# Editing a nanobody against a cod CARD domain-containing protein

The nanobody covers a largely helical surface on a CARD domain-containing protein from Atlantic cod (Gadus morhua). The patch includes a short loop and mixes charged side chains with a few nonpolar ones.

Target sequence: LADLELRRVRCEFVKTVKISVIRGLLDDLLEQKVFSTEDKDSVMENERSRKDRARCLIDMVIGKGEKASRIMIASMKKKYYDLCSTLGLISSPAGVGELLP

Starting nanobody: QVQLQESGGGLVQAGGSLRLSCAASGRTSSISAMGWFRQAPGKEREFVAAINRYIGDTKYVDSVKGRFTISRDNSKNTVYLEMNSLKPEDTAVYYCGAARIFDEDSVDESKYKYWGQGTQVTVSS

This is the structural model for those sequences.
């Protein structure tokens, strides 16, 4: 299940995700109606560090359930393939996934 | 702002049970952790239990493990502390707290930005 996959990768996601990826994921989740504007603003509050923003984002998605988690993973696979490789979320075409660093 | 309102305290015989509730309102999307602390007369406030309100991970102080259960109902923005096998040493004012993050420091009261008014739990022998 997608929410269990996000739970599996949560620690590494928090450790490695860049702020630019956080912003991009928030834009996608807002567009897909997974997040409200209030949700996005909460993640990006000025007092939050990069890691705290990452924690807030992934935990909120997991908490919203399996469909929300599936949308986040799909967005990551489409736009942030290197991150997905690092996290072990690769659903590669035959022979392609191992070519990424 | 987040507001926290506790309920469920009272007087109970040793060995009995109580269930505390803490309802959160306001800007609750900024809160990842909710927890319970307690303060007995003449003692420092101590950590009891905490929960990640999104994913449900929990922490407990050792003295309550197996007796207390923290849980959440996100549809009501409410956290519960089910207290079983109560002992006189559990007598205290129980405070609900809320914090922006849930991590290993969630046992530290200084990480909690919002607090309820407290509810008295008294366990008689």
């Amino acid at each position: 299940l997608a929410d269990l996959e996000l739970r599996r990768v949560r620690c590494e996601f928090v450790k490695t995700v860049k702020i630019s990826v956080i912003r991009g994921l928030l834009d996608d989740l807002l567009e897909q109606k997974v997040f409200s504007t209030e949700d996005k603003d909460s993640v990006m509050e000025n007092e939050r560090s990069r890691k705290d923003r990452a924690r807030c984002l992934i935990d909120m998605v997991i908490g919203k359930g399996e469909k929300a988690s599936r949308i986040m993973i799909a967005s990551m696979k489409k736009k942030y393939y290197d991150l997905c490789s690092t996290l072990g979320l690769i659903s590669s075409p035959a022979g392609v996934g191992e070519l990424l660093p | 702002q987040v507001q926290l309102q506790e309920s469920g305290g009272g007087l109970v015989q040793a060995g009995g049970s109580l269930r505390l509730s803490c309802a959160a309102s306001g800007r609750t999307s900024s809160i990842s952790a909710m927890g319970w602390f307690r303060q007995a007369p003449g003692k420092e406030r101590e950590f009891v239990a905490a929960i990640n309100r999104y994913i449900g991970d929990t922490k407990y102080v050792d003295s309550v493990k197996g007796r207390f259960t923290i849980s959440r109902d996100n549809s009501k923005n409410t956290v519960y502390l089910e207290m079983n096998s109560l002992k006189p040493e559990d007598t205290a004012v129980y405070y609900c707290g809320a914090a922006r993050i849930f991590d290993e420091d969630s046992v530290d009261e200084s990480k909690y930005k919002y607090w309820g008014q407290g509810t008295q739990v008294t366990v008689s022998s």

All structures and binding effects here are computed, and none has been measured. Numbering is sequential along each chain, with no antibody scheme applied. Edits are always in the binder, and each mutant is built on and compared with the current lead, the best design so far. They come in pairs, so neither edit can take sole credit or blame.

## 1. S32F and I101T

S32 in CDR1 has no steady target contact, while I101 in CDR3 rests against target D52. The predicted consequence for complex formation is a large gain, and this mutant becomes the current lead.

F32 packs against target C56 and M60, and T101 still meets D52, although binder I55 loses its packing on target R7. The ring probably covers nonpolar surface that serine could not reach, and threonine may be a better neighbour for a carboxylate.

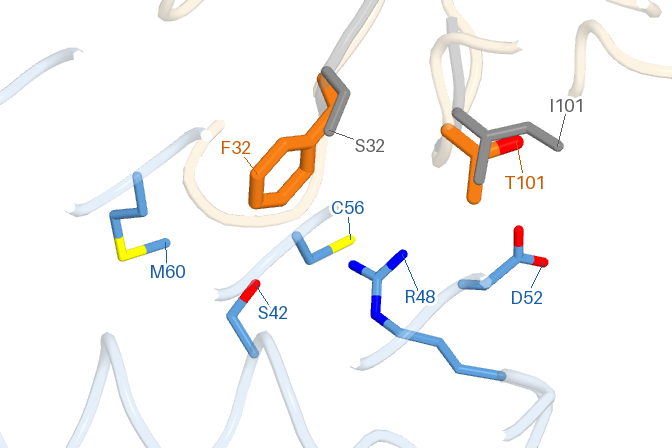
S32F and I101T near target S42, R48, D52, C56 and M60, with old side chains gray, new ones orange and target residues blue. Dashes in these pictures mark polar contacts in a single prediction; the text goes by what most predictions agree on, which may be fewer bonds.

## 2. S29G and I55S

S29 in CDR1 hydrogen-bonds to target E38 and, through its backbone, to S42. I55 in CDR2 packs on target D59 and I62 and makes a backbone hydrogen bond to R7. With both edits, predicted affinity is compromised.

The backbone bonds survive, but G29 loses E38 and S55 loses D59. Smaller side chains likely give up more than the few contacts gained elsewhere repay.

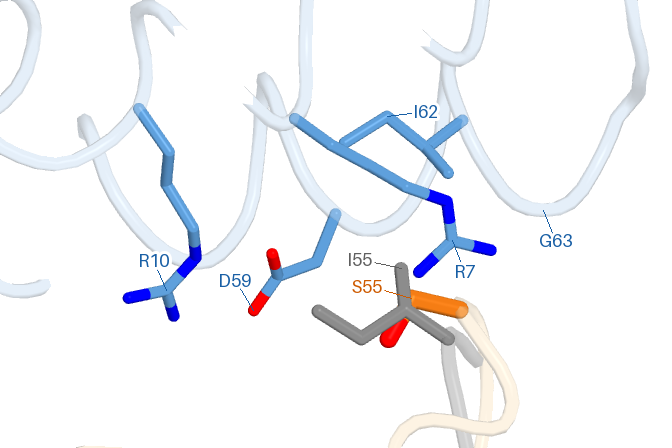
I55S beside target R7, R10, D59 and I62.

## 3. S29N and F102W

S29 again starts out bonded to target E38 and S42, and F102 in CDR3 only grazes target R10 and R55. This pair seems to help binding in the model and becomes the current lead.

N29 hydrogen-bonds to target D39 and the backbone of E38 while keeping the S42 bond. W102 remains peripheral, now also brushing target D59. The amide's extra reach is a plausible explanation, though the larger ring may contribute.

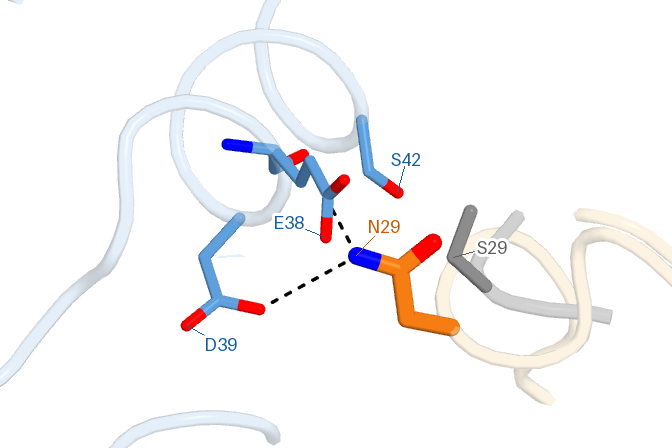
S29N with target E38, D39 and S42.

## 4. Y54N and D103Y

Y54 in CDR2 lies across target D59, M60 and G63. D103 in CDR3 packs on target R55, close to the like charge of D52. The computed verdict is a large loss.

The mutant cannot be placed reliably on the target, so there are no new contacts to read. Losing the ring at 54, adding bulk at 103, or both could be responsible.

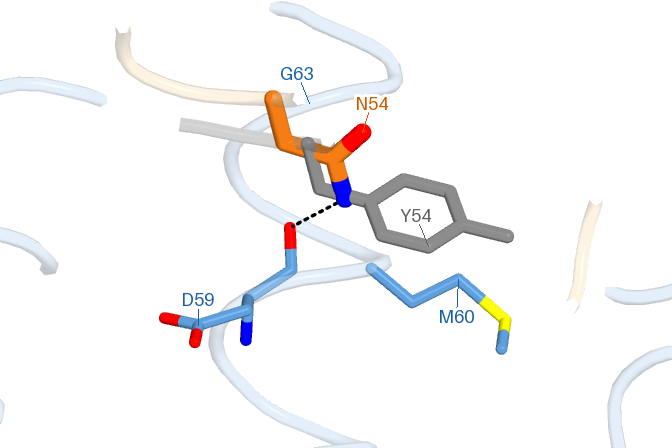
Y54N near target D59, M60 and G63.

## 5. A99G and D108R

Neither A99 nor D108, both in CDR3, touches the target consistently. The modelled interaction benefits, and this mutant takes over as the current lead.

G99 and R108 make no steady contact either, so contacts do not explain the gain. A change in loop conformation or overall charge is possible, but speculative.

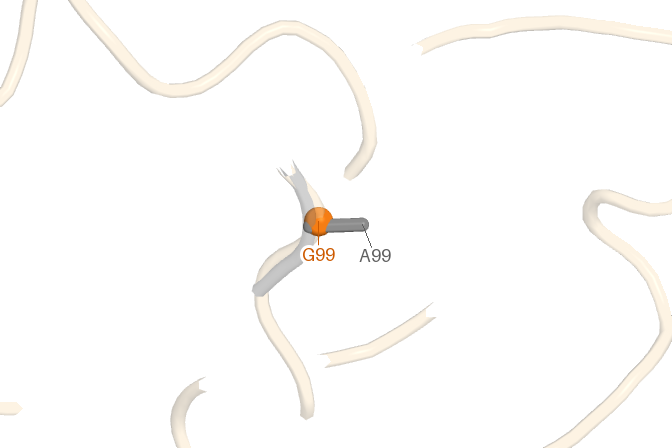
A99G, with no target residue close enough to be drawn.

## 6. N29R and Y54A

N29 holds its hydrogen bonds to target E38, D39 and S42, and Y54 covers target D59 and M60. The edits are predicted to impair binding severely.

R29 forms a salt bridge with D39 but drops the hydrogen bond to E38. A54 reaches D59 alone. Uncovering the methionine probably costs more than a salt bridge can recover.

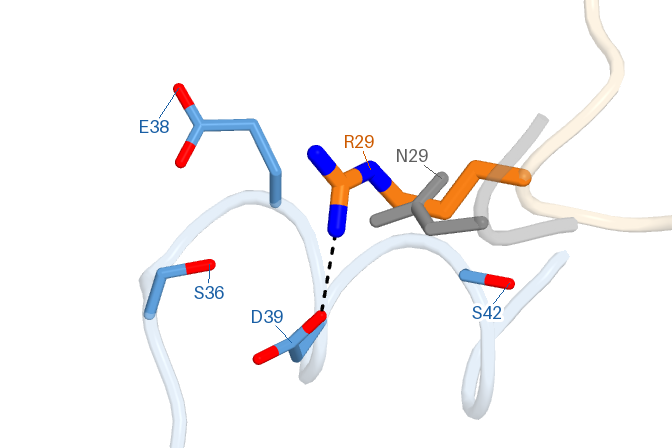
N29R beside target E38, D39 and S42.

## 7. D57S and W102R

D57 in CDR2 forms a salt bridge with target R7. In the current lead, W102 makes a backbone hydrogen bond to target R10. For complex formation, the prediction is a large loss.

S57 loses contact, while R102 pairs with target E47 and D52. The binder shifts, N29 loses its bonds to target E38 and S42, and binder R100 loses its salt bridge to target E45. The new charge pairs may come at the expense of the established fit.

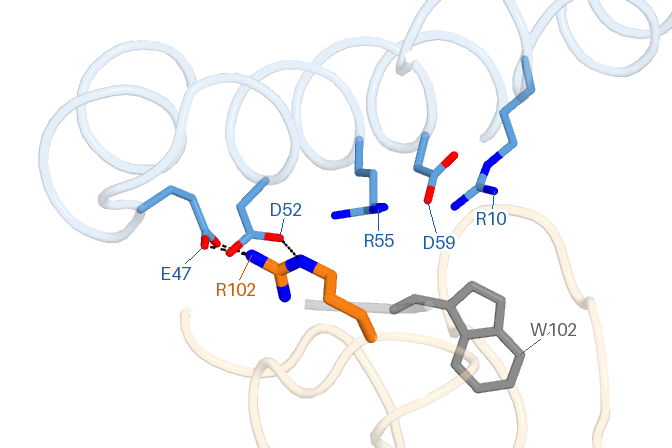
W102R among target R10, E47, D52 and R55.

## 8. N29Y and S30R

N29 bonds to target E38, D39 and S42, and its neighbour S30 makes a backbone hydrogen bond to target R48. Together the edits lower the expected affinity.

Y29 merely packs against E38 and S42. R30 gains a salt bridge to target E45 but loses the R48 bond. Well-placed hydrogen bonds seem to be worth more here than added bulk and charge.

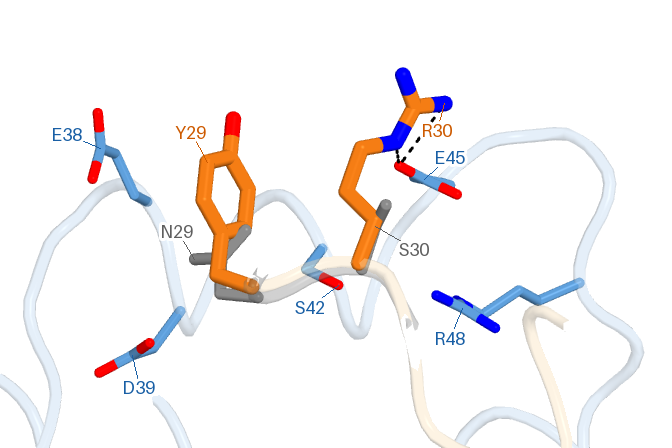
N29Y and S30R with target E38, D39, S42, E45 and R48.

## 9. Y54Q and D57P

Y54 sits on target D59 and M60, while D57 pairs with target R7. This combination seems to hurt modelled binding badly.

Q54 retains only D59, P57 hardly reaches R7, and binder N29 loses its bond to target D39. Glutamine probably cannot replace a broad ring over methionine, and proline has no charge to offer arginine.

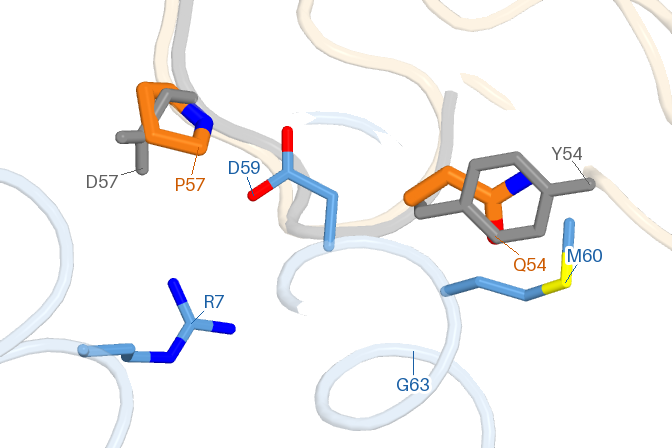
Y54Q and D57P near target R7, D59 and M60.

## 10. S30N and F32I

S30 bonds through its backbone to target R48, and F32 now spans target C56, D59 and M60. The predicted verdict is a loss.

N30 keeps its backbone bond and adds one to target E45, and binder T101 gains one to target D52. However, I32 only skims C56 and D59, and binder N29 lets go of target S42. Being hydrophobic is apparently not enough at 32, since isoleucine falls short of M60.

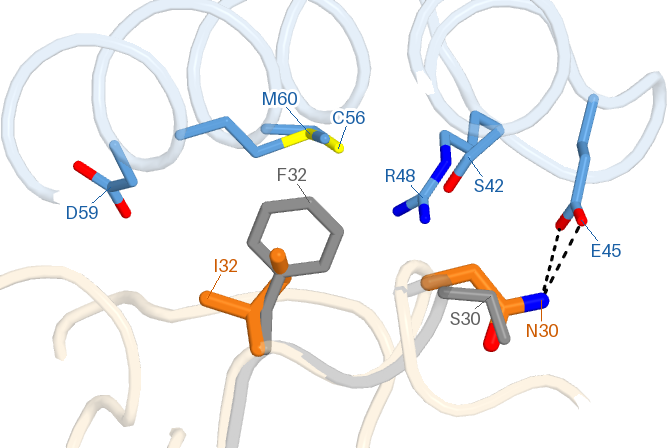
F32I and S30N with target E45, R48, C56, D59 and M60.

## 11. N29P and W102L

N29 is hydrogen-bonded to target E38, D39 and S42, and the W102 backbone to target R10. The computed interaction suffers greatly.

P29 only packs on E38, L102 has no steady contact, and binder D103 comes away from target R55. Proline has neither a side-chain amide nor a backbone NH, which likely explains the lost bonds at 29.

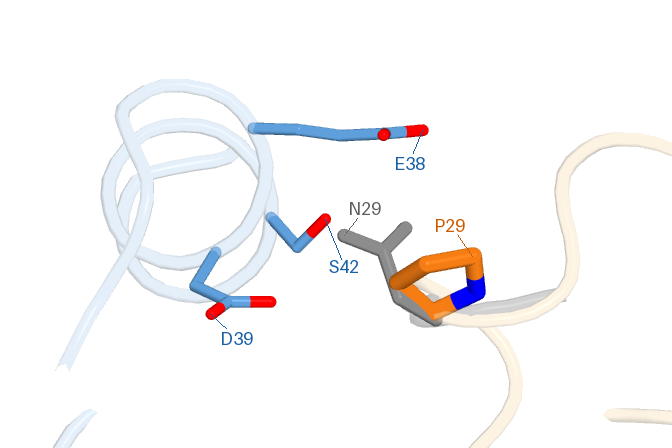
N29P beside target E38, D39 and S42.

## 12. R27Y and N52Y

R27 in CDR1 brushes target D41, S42 and E45, and N52 in CDR2 hydrogen-bonds to target D59. The pair appears to impair predicted binding strongly.

Y27 bonds to target D39, and Y52 to target R10 and D59. But the binder moves, pulling N29 off target E38 and S42, and F32 off target C56. The added rings seem to fit only by displacing existing contacts.

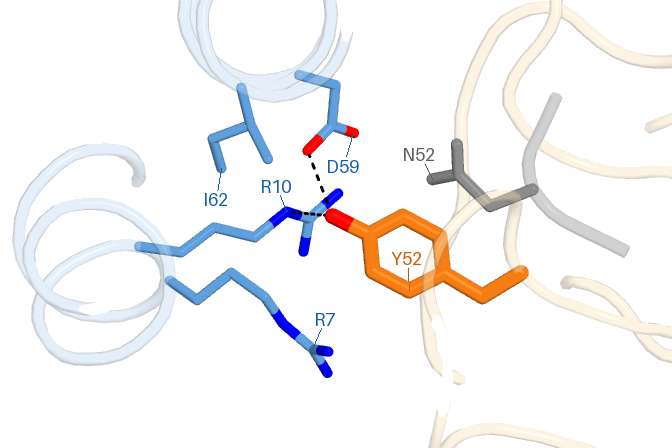
N52Y among target R7, R10, D59 and I62.

## 13. N29Y and W102Y

N29 engages target E38, D39 and S42, while W102 holds target R10 through its backbone. The modelled consequence for the complex is a loss.

Y29 just leans on S42, and Y102 only grazes target R10 and R55. As in mutant 8, tyrosine at 29 forfeits the hydrogen bonds, suggesting that this site prefers a compact polar group.

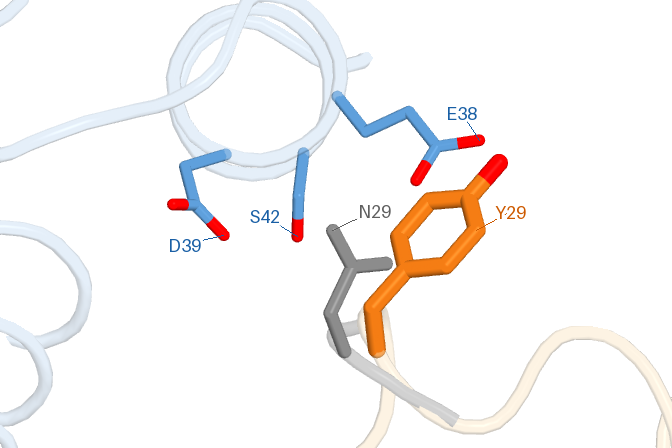
N29Y near target E38, D39 and S42.

## 14. F32R and R100Y

F32 covers target C56, D59 and M60. R100 in CDR3 forms salt bridges with target E45 and E47 and a backbone bond to R48, despite their like charges. Predicted affinity is heavily compromised.

R32 bonds to target S42 and keeps C56, but leaves M60 and approaches the positive R48. Y100 keeps the backbone bond and packs on target N46, without either salt bridge. The swap probably mismatches both sites, putting charge on a nonpolar patch and removing it from an acidic one.

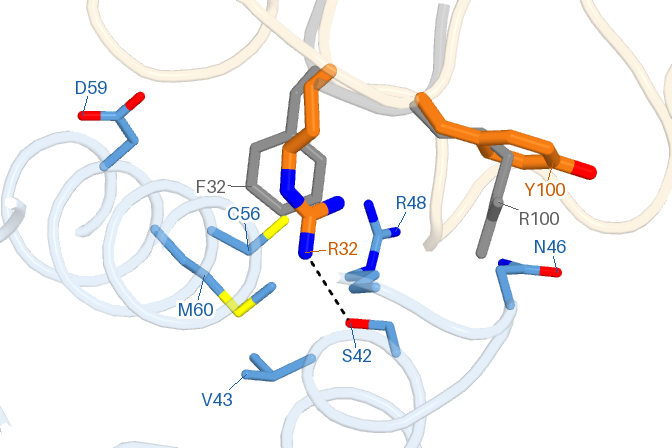
F32R and R100Y with target S42, N46, R48, C56 and M60.

## 15. I55R and T101Y

I55 packs on target D59 and I62 and bonds through its backbone to R7, while T101 rests on target D52. In the model, these edits seem to hurt binding considerably.

No dependable binding arrangement emerges, so any reason is tentative. Arginine at 55 could be repelled by target R7 and R10, and tyrosine may be too large for position 101.

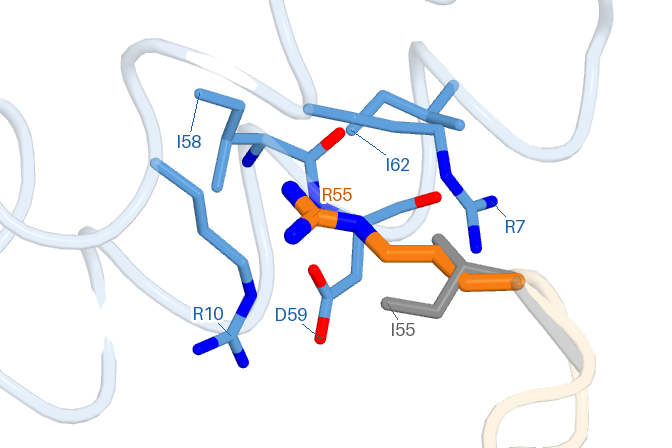
I55R laid onto the current lead's pose, near target R7, R10, D59 and I62.

## 16. F32T and D103P

F32 lies over target C56, D59 and M60, and D103 sits against target R55, near D52. The verdict from computation is a large loss.

P103 keeps the R55 packing and removes the like-charge pairing, and binder T101 gains a bond to D52. T32, though, scarcely touches D59. The exposed C56 and M60 are a likely cost, and proline may also strain CDR3.

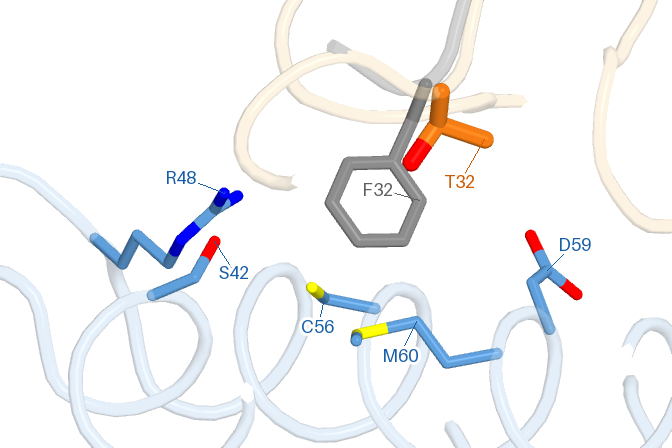
F32T beside target C56, D59 and M60.

## 17. R27G and F32S

R27 lightly touches target D41, S42 and E45, and F32 packs on target C56, D59 and M60. The predicted interaction suffers badly.

Neither new residue makes steady contact, and binder N29 loses its bond to target E38. Restoring the original serine roughly mirrors mutant 1, which supports a role for the ring without isolating it.

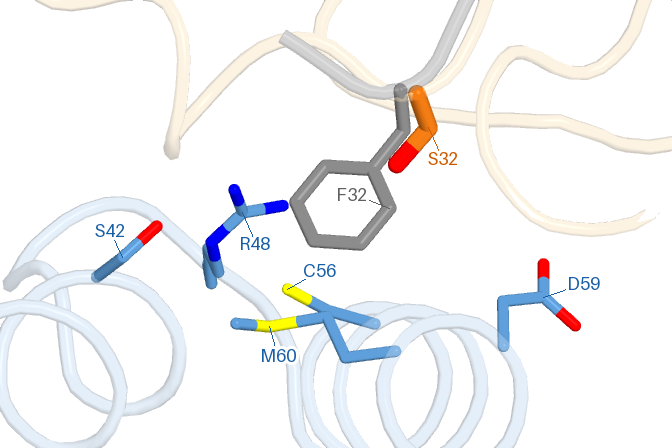
F32S near target C56, D59 and M60.

## The best design and what this target wants

The best design is mutant 5, which carries S29N, S32F, A99G, I101T, F102W and D108R. It is predicted to bind far better than the start, with a confidently modelled interface.

Final sequence: QVQLQESGGGLVQAGGSLRLSCAASGRTNSIFAMGWFRQAPGKEREFVAAINRYIGDTKYVDSVKGRFTISRDNSKNTVYLEMNSLKPEDTAVYYCGAGRTWDEDSVRESKYKYWGQGTQVTVSS

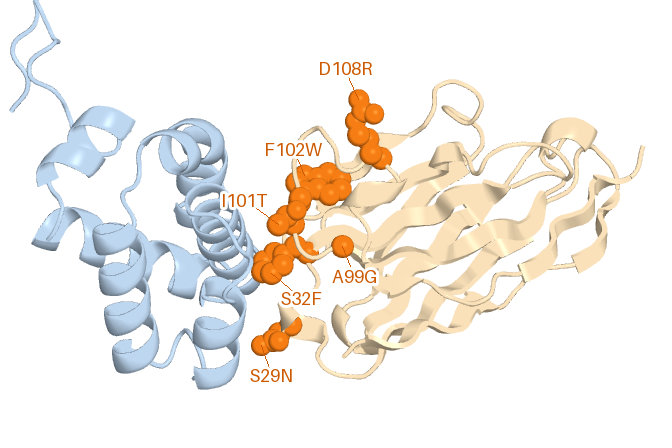
The whole final complex, with the target pale blue, the binder pale orange and side chains that differ from the start as orange spheres.

The predictions favor aromatic rings at binder positions 32 and 54, covering the target patch around C56, D59 and M60. Every mutant that replaced either ring fared worse. Beside them, they favor hydrophobic I55 against target I62 and compact N52 bonded to target D59.

Around that core, they favor matched polar groups: N29 for target E38, D39 and S42, acidic D57 for target R7, and basic R100 for target E45 and E47. Binder S30 and W102 add backbone bonds to target R48 and R10, while T101 and D103 rest on target D52 and R55. G99 and R108 come with a gain that contacts leave unexplained.

With every edit tested in a pair, these preferences are inferences. They argue against giving up the rings, putting bulk or proline at 29, and adding large side chains or salt bridges that displace the existing fit.